Biochemist: Which surface does this nanobody cover? Its target is a DUF3717 domain-containing protein from Burkholderiaceae.

Target: MNTGTILSIDQLERAINIWRARQPSVEGDPILCREARVLAEPYALMILSRETQIDAAHLSDTQRAAFDGAFSR

Starting nanobody: QVQLQESGGGLVQPGGSLRLSCAASGFTSGAGFESWVRQAPGEGREWVSSIFPDWGVTYYADSVKGRFTIARDNVKNTLYLLMDSLKSDDTAVYYCARYVYSSGTLSWGQGTQVTVSS

Here is the predicted structure of the unmutated complex.
Amino acid sequence: MNTGTILSIDQLERAINIWRARQPSVEGDPILCREARVLAEPYALMILSRETQIDAAHLSDTQRAAFDGAFSR
Amino acid sequence: QVQLQESGGGLVQPGGSLRLSCAASGFTSGAGFESWVRQAPGEGREWVSSIFPDWGVTYYADSVKGRFTIARDNVKNTLYLLMDSLKSDDTAVYYCARYVYSSGTLSWGQGTQVTVSS
Repeated sequence: MNTGTILSIDQLERAINIWRARQPSVEGDPILCREARVLAEPYALMILSRETQIDAAHLSDTQRAAFDGAFSR
Repeated sequence: QVQLQESGGGLVQPGGSLRLSCAASGFTSGAGFESWVRQAPGEGREWVSSIFPDWGVTYYADSVKGRFTIARDNVKNTLYLLMDSLKSDDTAVYYCARYVYSSGTLSWGQGTQVTVSS
């Protein structure tokens, strides 16, 4: 996804799952990694508002870095 | 199919506290997240808080951070919103919601009225 454009809920969910796969839970610790955690908030907001797309400019710098990082590696 | 019912609303003075409950019944299997959303008269719905039990995280809107606490009792299958330091701006109908990842199903309660008035 090109940065500074419209993001879909499917792309956000995919980014969360990519980070979950890179840092799978160790036995006894179900806590999400930091990158997945910062993306969970906009994910919940989109679902609750039934919006399927958002402008990437509405993400915080931390959220944007986590999103971009899922797809650059 | 899950059914959600809120309770615990009422009339309270500024600075007061309330605990809202959201009891879930019916088919409740599947991982998901739960949320509180509120709607003041003449306004759109405003997200308040979410809990992701499987991920061990909670989130709050800036307007309620430090004053409200979302919690879940897995034994009673009940979601709570503990509200402290209530302000007139918190007056709204409060709804709970549950999203199940596997089915993509979003369920809403009927709402409970919270009124903060001096």

Structural biologist: Mainly a helical face, where the target's hydrophobic A40, A44, L45, I47 and L48 lie beside charged R37 and E41. All three CDR loops and some framework residues meet it. Numbering is sequential along each chain, with no antibody scheme. All structures and binding outcomes here are computed, not measured.

Biochemist: What does the nanobody mutation D54Q do?

Structural biologist: Predicted affinity falls. D54, in CDR2, only grazes the target's P30. The glutamine variant cannot be placed reliably, which so marginal a contact doesn't explain.

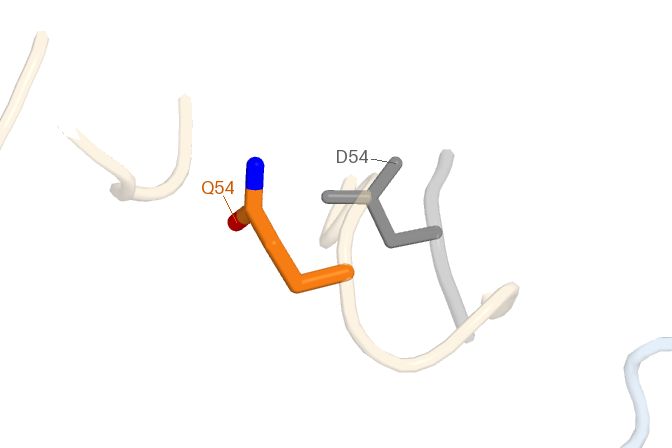
D54Q, with the old side chain gray and the new orange; target residues, blue in close-ups, are too distant to appear. The close-ups each come from a single predicted structure, whose polar contacts are dashed; the description keeps to bonds found in a majority of the models.

Biochemist: And Y99L, in CDR3?

Structural biologist: Predicted binding is far weaker. Y99 rests against the target's I47, and with leucine no dependable complex emerges. Hydrophobicity alone apparently cannot replace the broad ring.

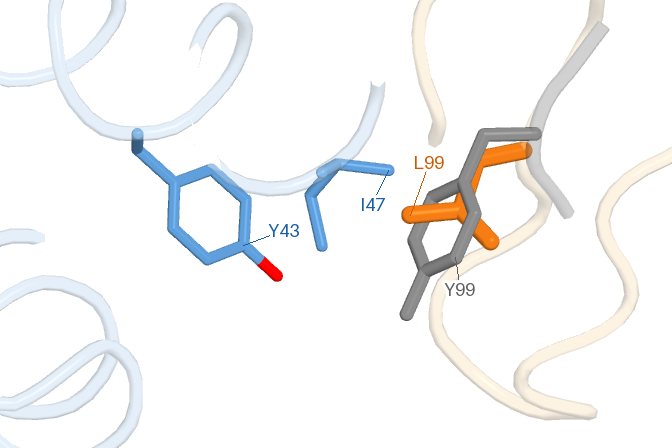
Y99L beside target Y43 and I47.

Biochemist: What about D54E?

Structural biologist: Predicted affinity is essentially unchanged, so the starting design remains the baseline. Glutamate keeps the negative charge, and losing the faint touch on target P30 seems immaterial.

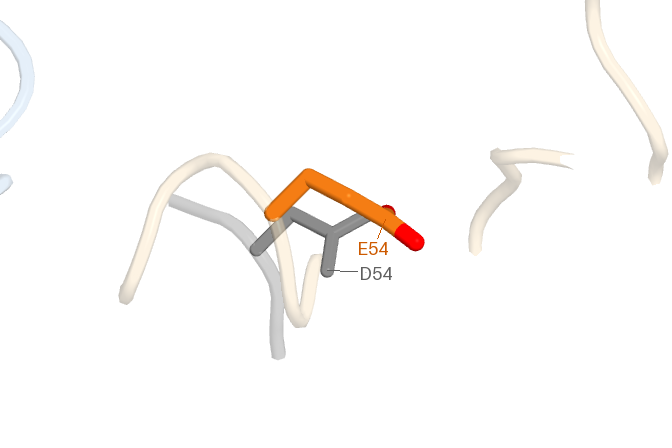
D54E, with no target residue close enough to draw.

Biochemist: How does Y101I fare?

Structural biologist: Predicted affinity rises, making this the baseline. The CDR3 tyrosine skims target Y43, while isoleucine skims both Y43 and E13. The smaller, branched side chain may fit better, though these contacts are tenuous.

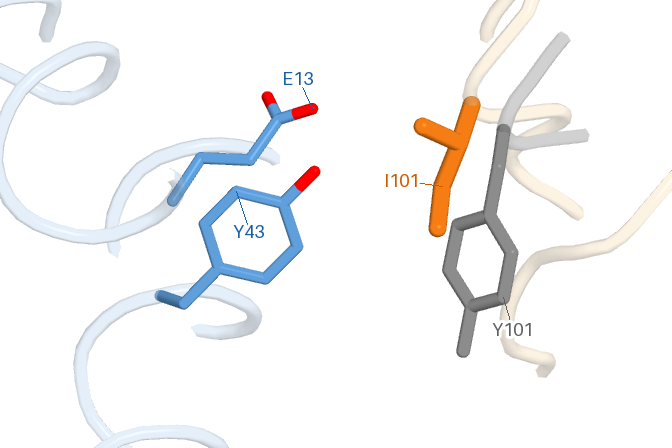
Y101I near target E13 and Y43.

Biochemist: And D54Q on this background?

Structural biologist: It is predicted to impair binding. Neither side chain holds a target contact here, so the contacts offer no explanation.

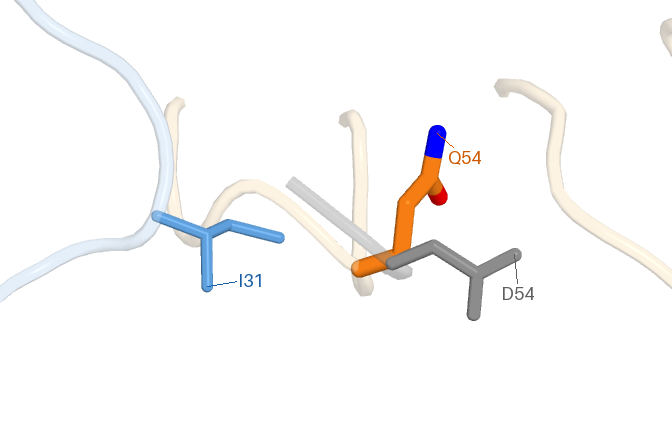
D54Q near target I31.

Biochemist: What happens with D54N/V100D/I101M/T105V?

Structural biologist: Predicted binding is weaker. Binder M101 sits more fully against target Y43 than isoleucine does, and N54 brushes target P30. CDR3 positions 100 and 105 stay out of contact. Added contact evidently needn't help, but no single mutation can be blamed.

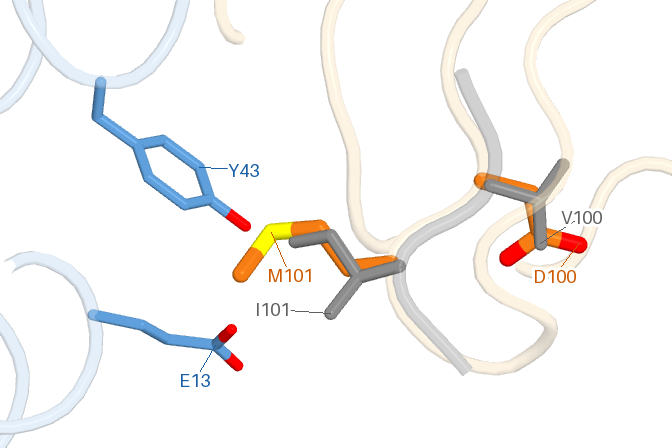
I101M and V100D, with target E13 and Y43.

Biochemist: And A31E/D54Q/G56E/S102G?

Structural biologist: Predicted affinity rises, and all four mutations enter the baseline. In CDR1, where alanine has no lasting contact, E31 forms a salt bridge with target R20. E56 lies against the target's loop residue I31, which glycine only grazes, and Q54 now brushes it too. Position 102 remains unengaged, while binder W55 loses contact with target I16 and A40. The charge pairing and loop packing plausibly help, but neither is isolated.

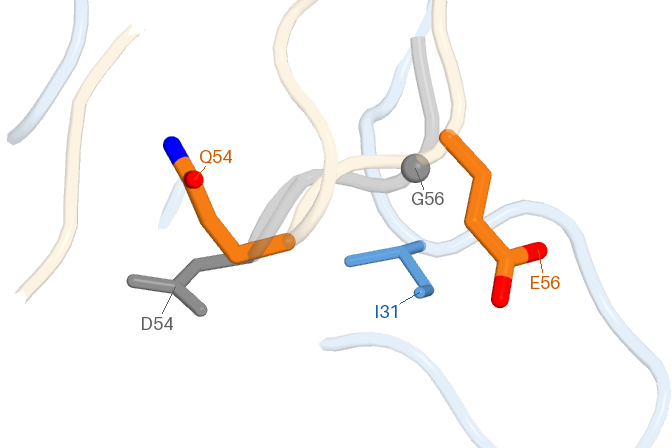
G56E and D54Q beside target I31.

Biochemist: What of E31A/E56G/V57L/I101R?

Structural biologist: Predicted affinity falls sharply, with no trustworthy binding arrangement. The design removes the glutamates that meet target R20 and I31, enlarges the valine against target R37, and puts a positive charge near target E13 and Y43. Any of these could contribute.

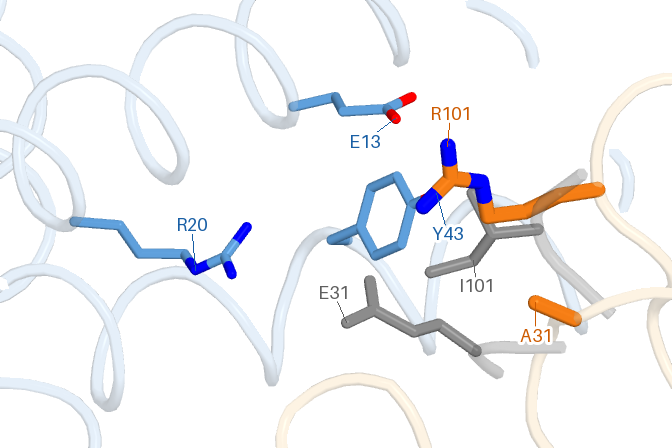
I101R and E31A, with target E13, R20 and Y43.

Biochemist: How about E31R/F52R/Y59V/L106Y?

Structural biologist: Predicted binding is much weaker, and the nanobody's placement is uncertain. In the baseline, F52 covers target A40, Y43 and A44, Y59 hydrogen-bonds to the backbone of target R37, and L106 meets target I47 and L48. Valine cannot make that bond, arginine suits a hydrophobic patch poorly, and R31 may repel target R20, though these effects aren't separable.

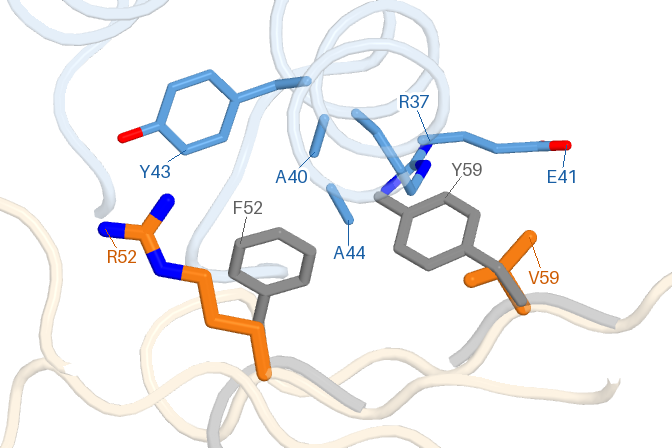
Y59V and F52R overlaid on the earlier pose, with target R37, A40, E41, Y43 and A44.

Biochemist: And F52I/Q54L/Y59N/I101F?

Structural biologist: This is predicted to impair binding severely, leaving no credible complex. Positions 54 and 101 touch the target only lightly in the baseline, so I suspect the loss of the F52 and Y59 rings, which cover the target helix around A40.

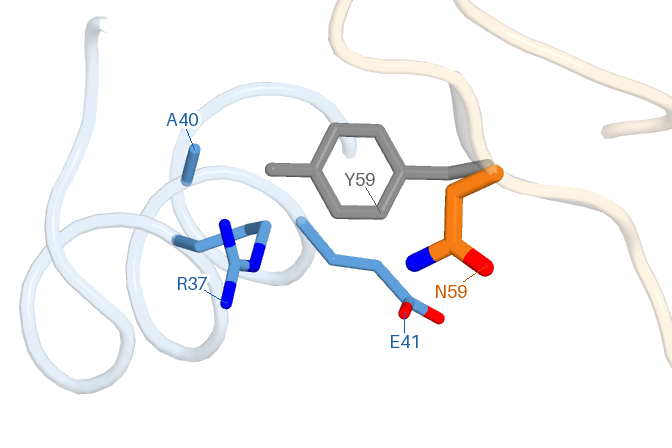
Y59N overlaid on the earlier pose, with target R37, A40 and E41.

Biochemist: What does G32Y do in CDR1?

Structural biologist: Predicted binding is stronger, and this becomes the baseline. Neither glycine nor tyrosine contacts the target consistently. Elsewhere, binder W55 regains target I16 and A40, while L106 leaves target L48 and Y59 loses its packing on target R37 but keeps the hydrogen bond. The benefit may be indirect, perhaps through a less flexible loop.

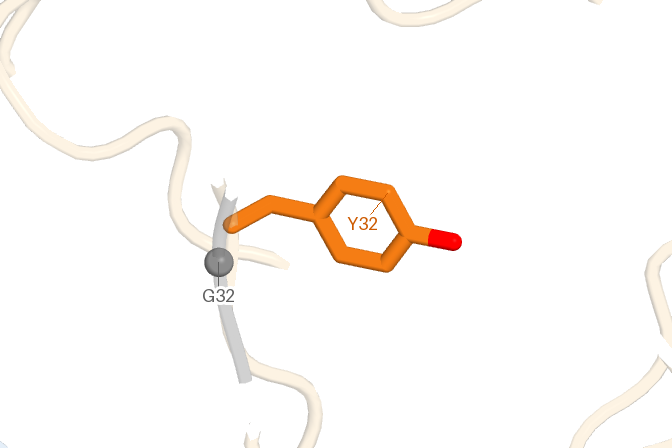
G32Y, with no target residue within drawing range.

Biochemist: What about E31S/Q54D/V57L/I101L?

Structural biologist: Predicted affinity falls steeply. Serine merely grazes target R20, so the salt bridge is gone. L57 keeps target R37 but loses valine's contact with L32, and D54 no longer brushes target I31. Position 101 now rests on target Y43 with either side chain. Binder W47 also loses target E41, while L106 regains L48. The missing bridge is one plausible cause among several.

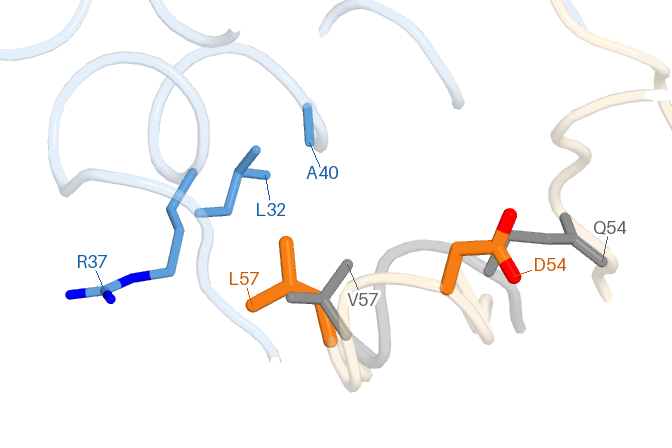
V57L and Q54D, with target L32, R37 and A40.

Biochemist: And F33T alone?

Structural biologist: Predicted binding is weaker. This CDR1 phenylalanine spans target Y43, A44, I47 and L48, whereas threonine scarcely reaches I47. Binder W47 and L106 also lose target E41 and I47, respectively. A small polar residue probably leaves this hydrophobic patch poorly covered.

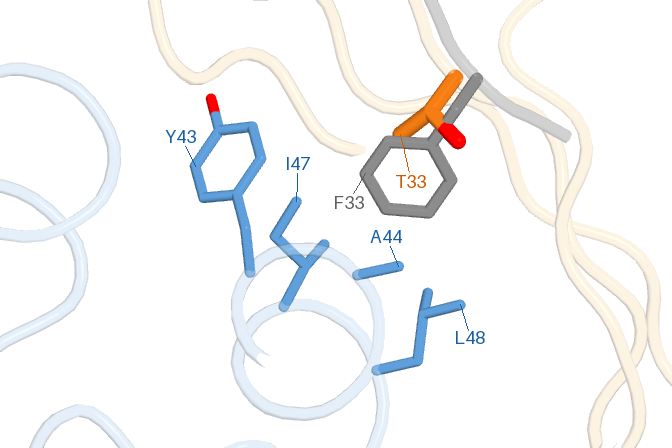
F33T facing target Y43, A44, I47 and L48.

Biochemist: How does G102Y fare in CDR3?

Structural biologist: It is predicted to impair binding greatly. Glycine lightly touches target E13 and Y43. Tyrosine lies against E13 and N17 and hydrogen-bonds to N17 and R20, while binder V57 loses target L32. These richer contacts don't explain the result; perhaps the loop needs glycine's small size or flexibility.

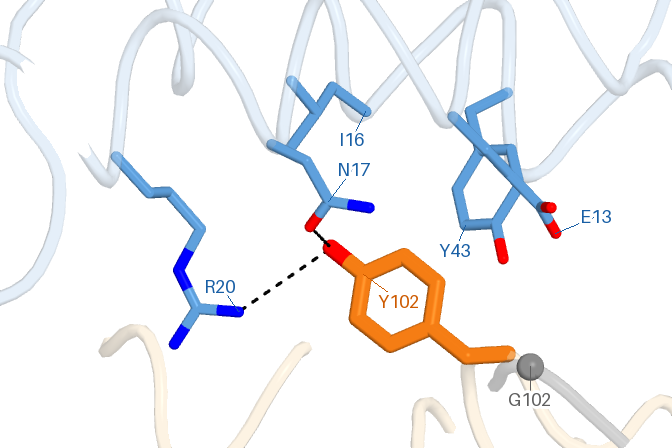
G102Y among target E13, I16, N17, R20 and Y43.

Biochemist: And Q54R/E56G/I101M/G102S?

Structural biologist: Predicted affinity falls a long way. G56 gives up the packing on target I31, R54 grazes target P30 instead of I31, and S102 loses glycine's light contacts. M101 keeps target Y43, but V57 loses target L32. A looser hold on the target's loop may contribute.

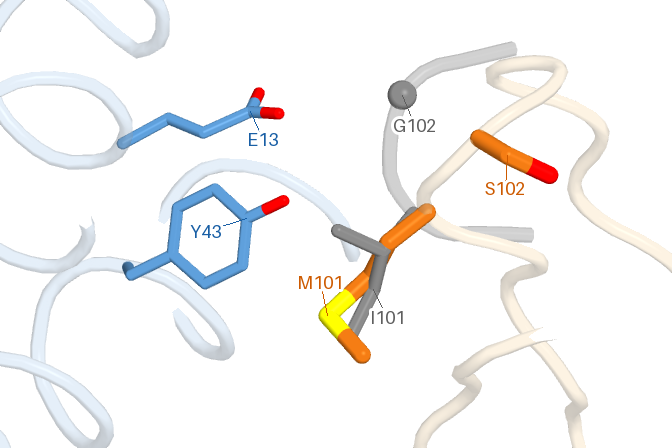
I101M and G102S near target E13 and Y43.

Biochemist: What happens with F33I/S50W/W55L/I101Y?

Structural biologist: Predicted binding is far weaker, with no reliable placement. The F33 and W55 rings, both broadly engaged, disappear. Tryptophan may also crowd target A44 and L48, which S50 just reaches, and the isoleucine on target Y43 reverts to tyrosine. Their individual effects are unresolved.

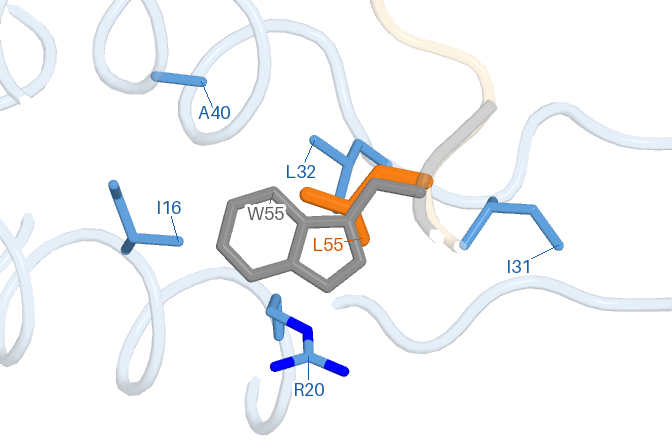
W55L overlaid on the earlier pose, with target I16, R20, I31, L32 and A40.

Biochemist: And W55F by itself?

Structural biologist: Predicted affinity falls sharply. This CDR2 tryptophan nestles against target I16, R20, L32 and A40, and phenylalanine yields no convincing complex. Spanning those residues probably takes the larger indole ring.

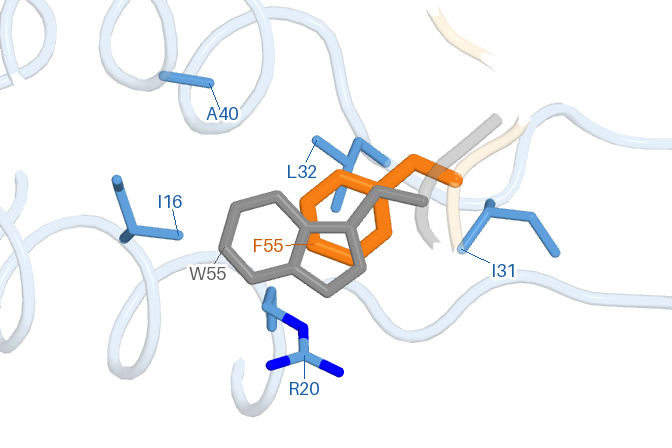
W55F overlaid on the earlier pose, with target I16, R20, I31, L32 and A40.

Biochemist: What about Y99R?

Structural biologist: Predicted binding is much weaker, and the bound arrangement is uncertain. Like leucine, flexible, charged arginine seems a poor substitute for a ring against target I47.

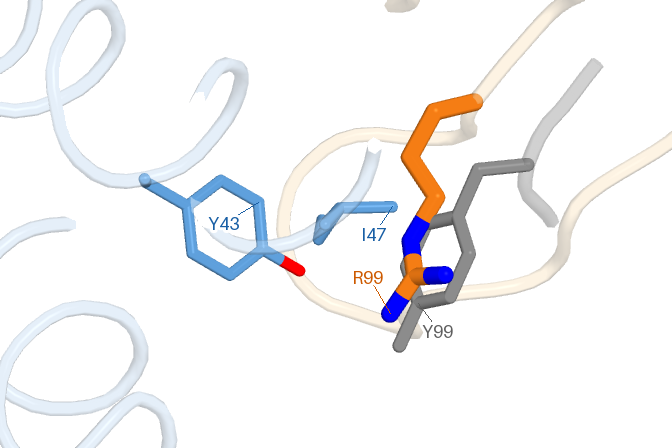
Y99R beside target Y43 and I47.

Biochemist: Which design comes out best overall?

Structural biologist: The one carrying A31E/G32Y/D54Q/G56E/Y101I/S102G. Its predicted binding is far stronger than the starting nanobody's, and its interface is modelled with confidence.

Its sequence: QVQLQESGGGLVQPGGSLRLSCAASGFTSGEYFESWVRQAPGEGREWVSSIFPQWEVTYYADSVKGRFTIARDNVKNTLYLLMDSLKSDDTAVYYCARYVIGSGTLSWGQGTQVTVSS

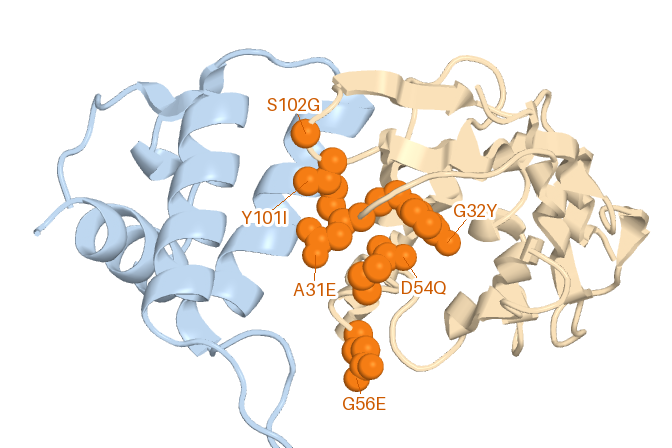
The whole final complex, with the target pale blue, the binder pale orange and side chains that differ from the start as orange spheres.

Biochemist: So what does this target want from a binder?

Structural biologist: The predictions favor aromatic cover for its hydrophobic surface: binder F33 across target Y43, A44, I47 and L48, Y99 on I47, and W55 against I16, R20, L32 and A40. Single mutations support each. Binder F52 and Y59, with its backbone hydrogen bond, also look important, though they change only in combinations. Framework W47 and W108 cover target L45 and L48.

Around that core, they favor isoleucine at 101 and tyrosine at 32. As a group, they also favor E31 pairing with target R20, E56 against target I31, Q54 and G102. They argue against shrinking the core rings or replacing them with charges, putting tyrosine at 102, and assuming that extra contacts mean stronger predicted binding.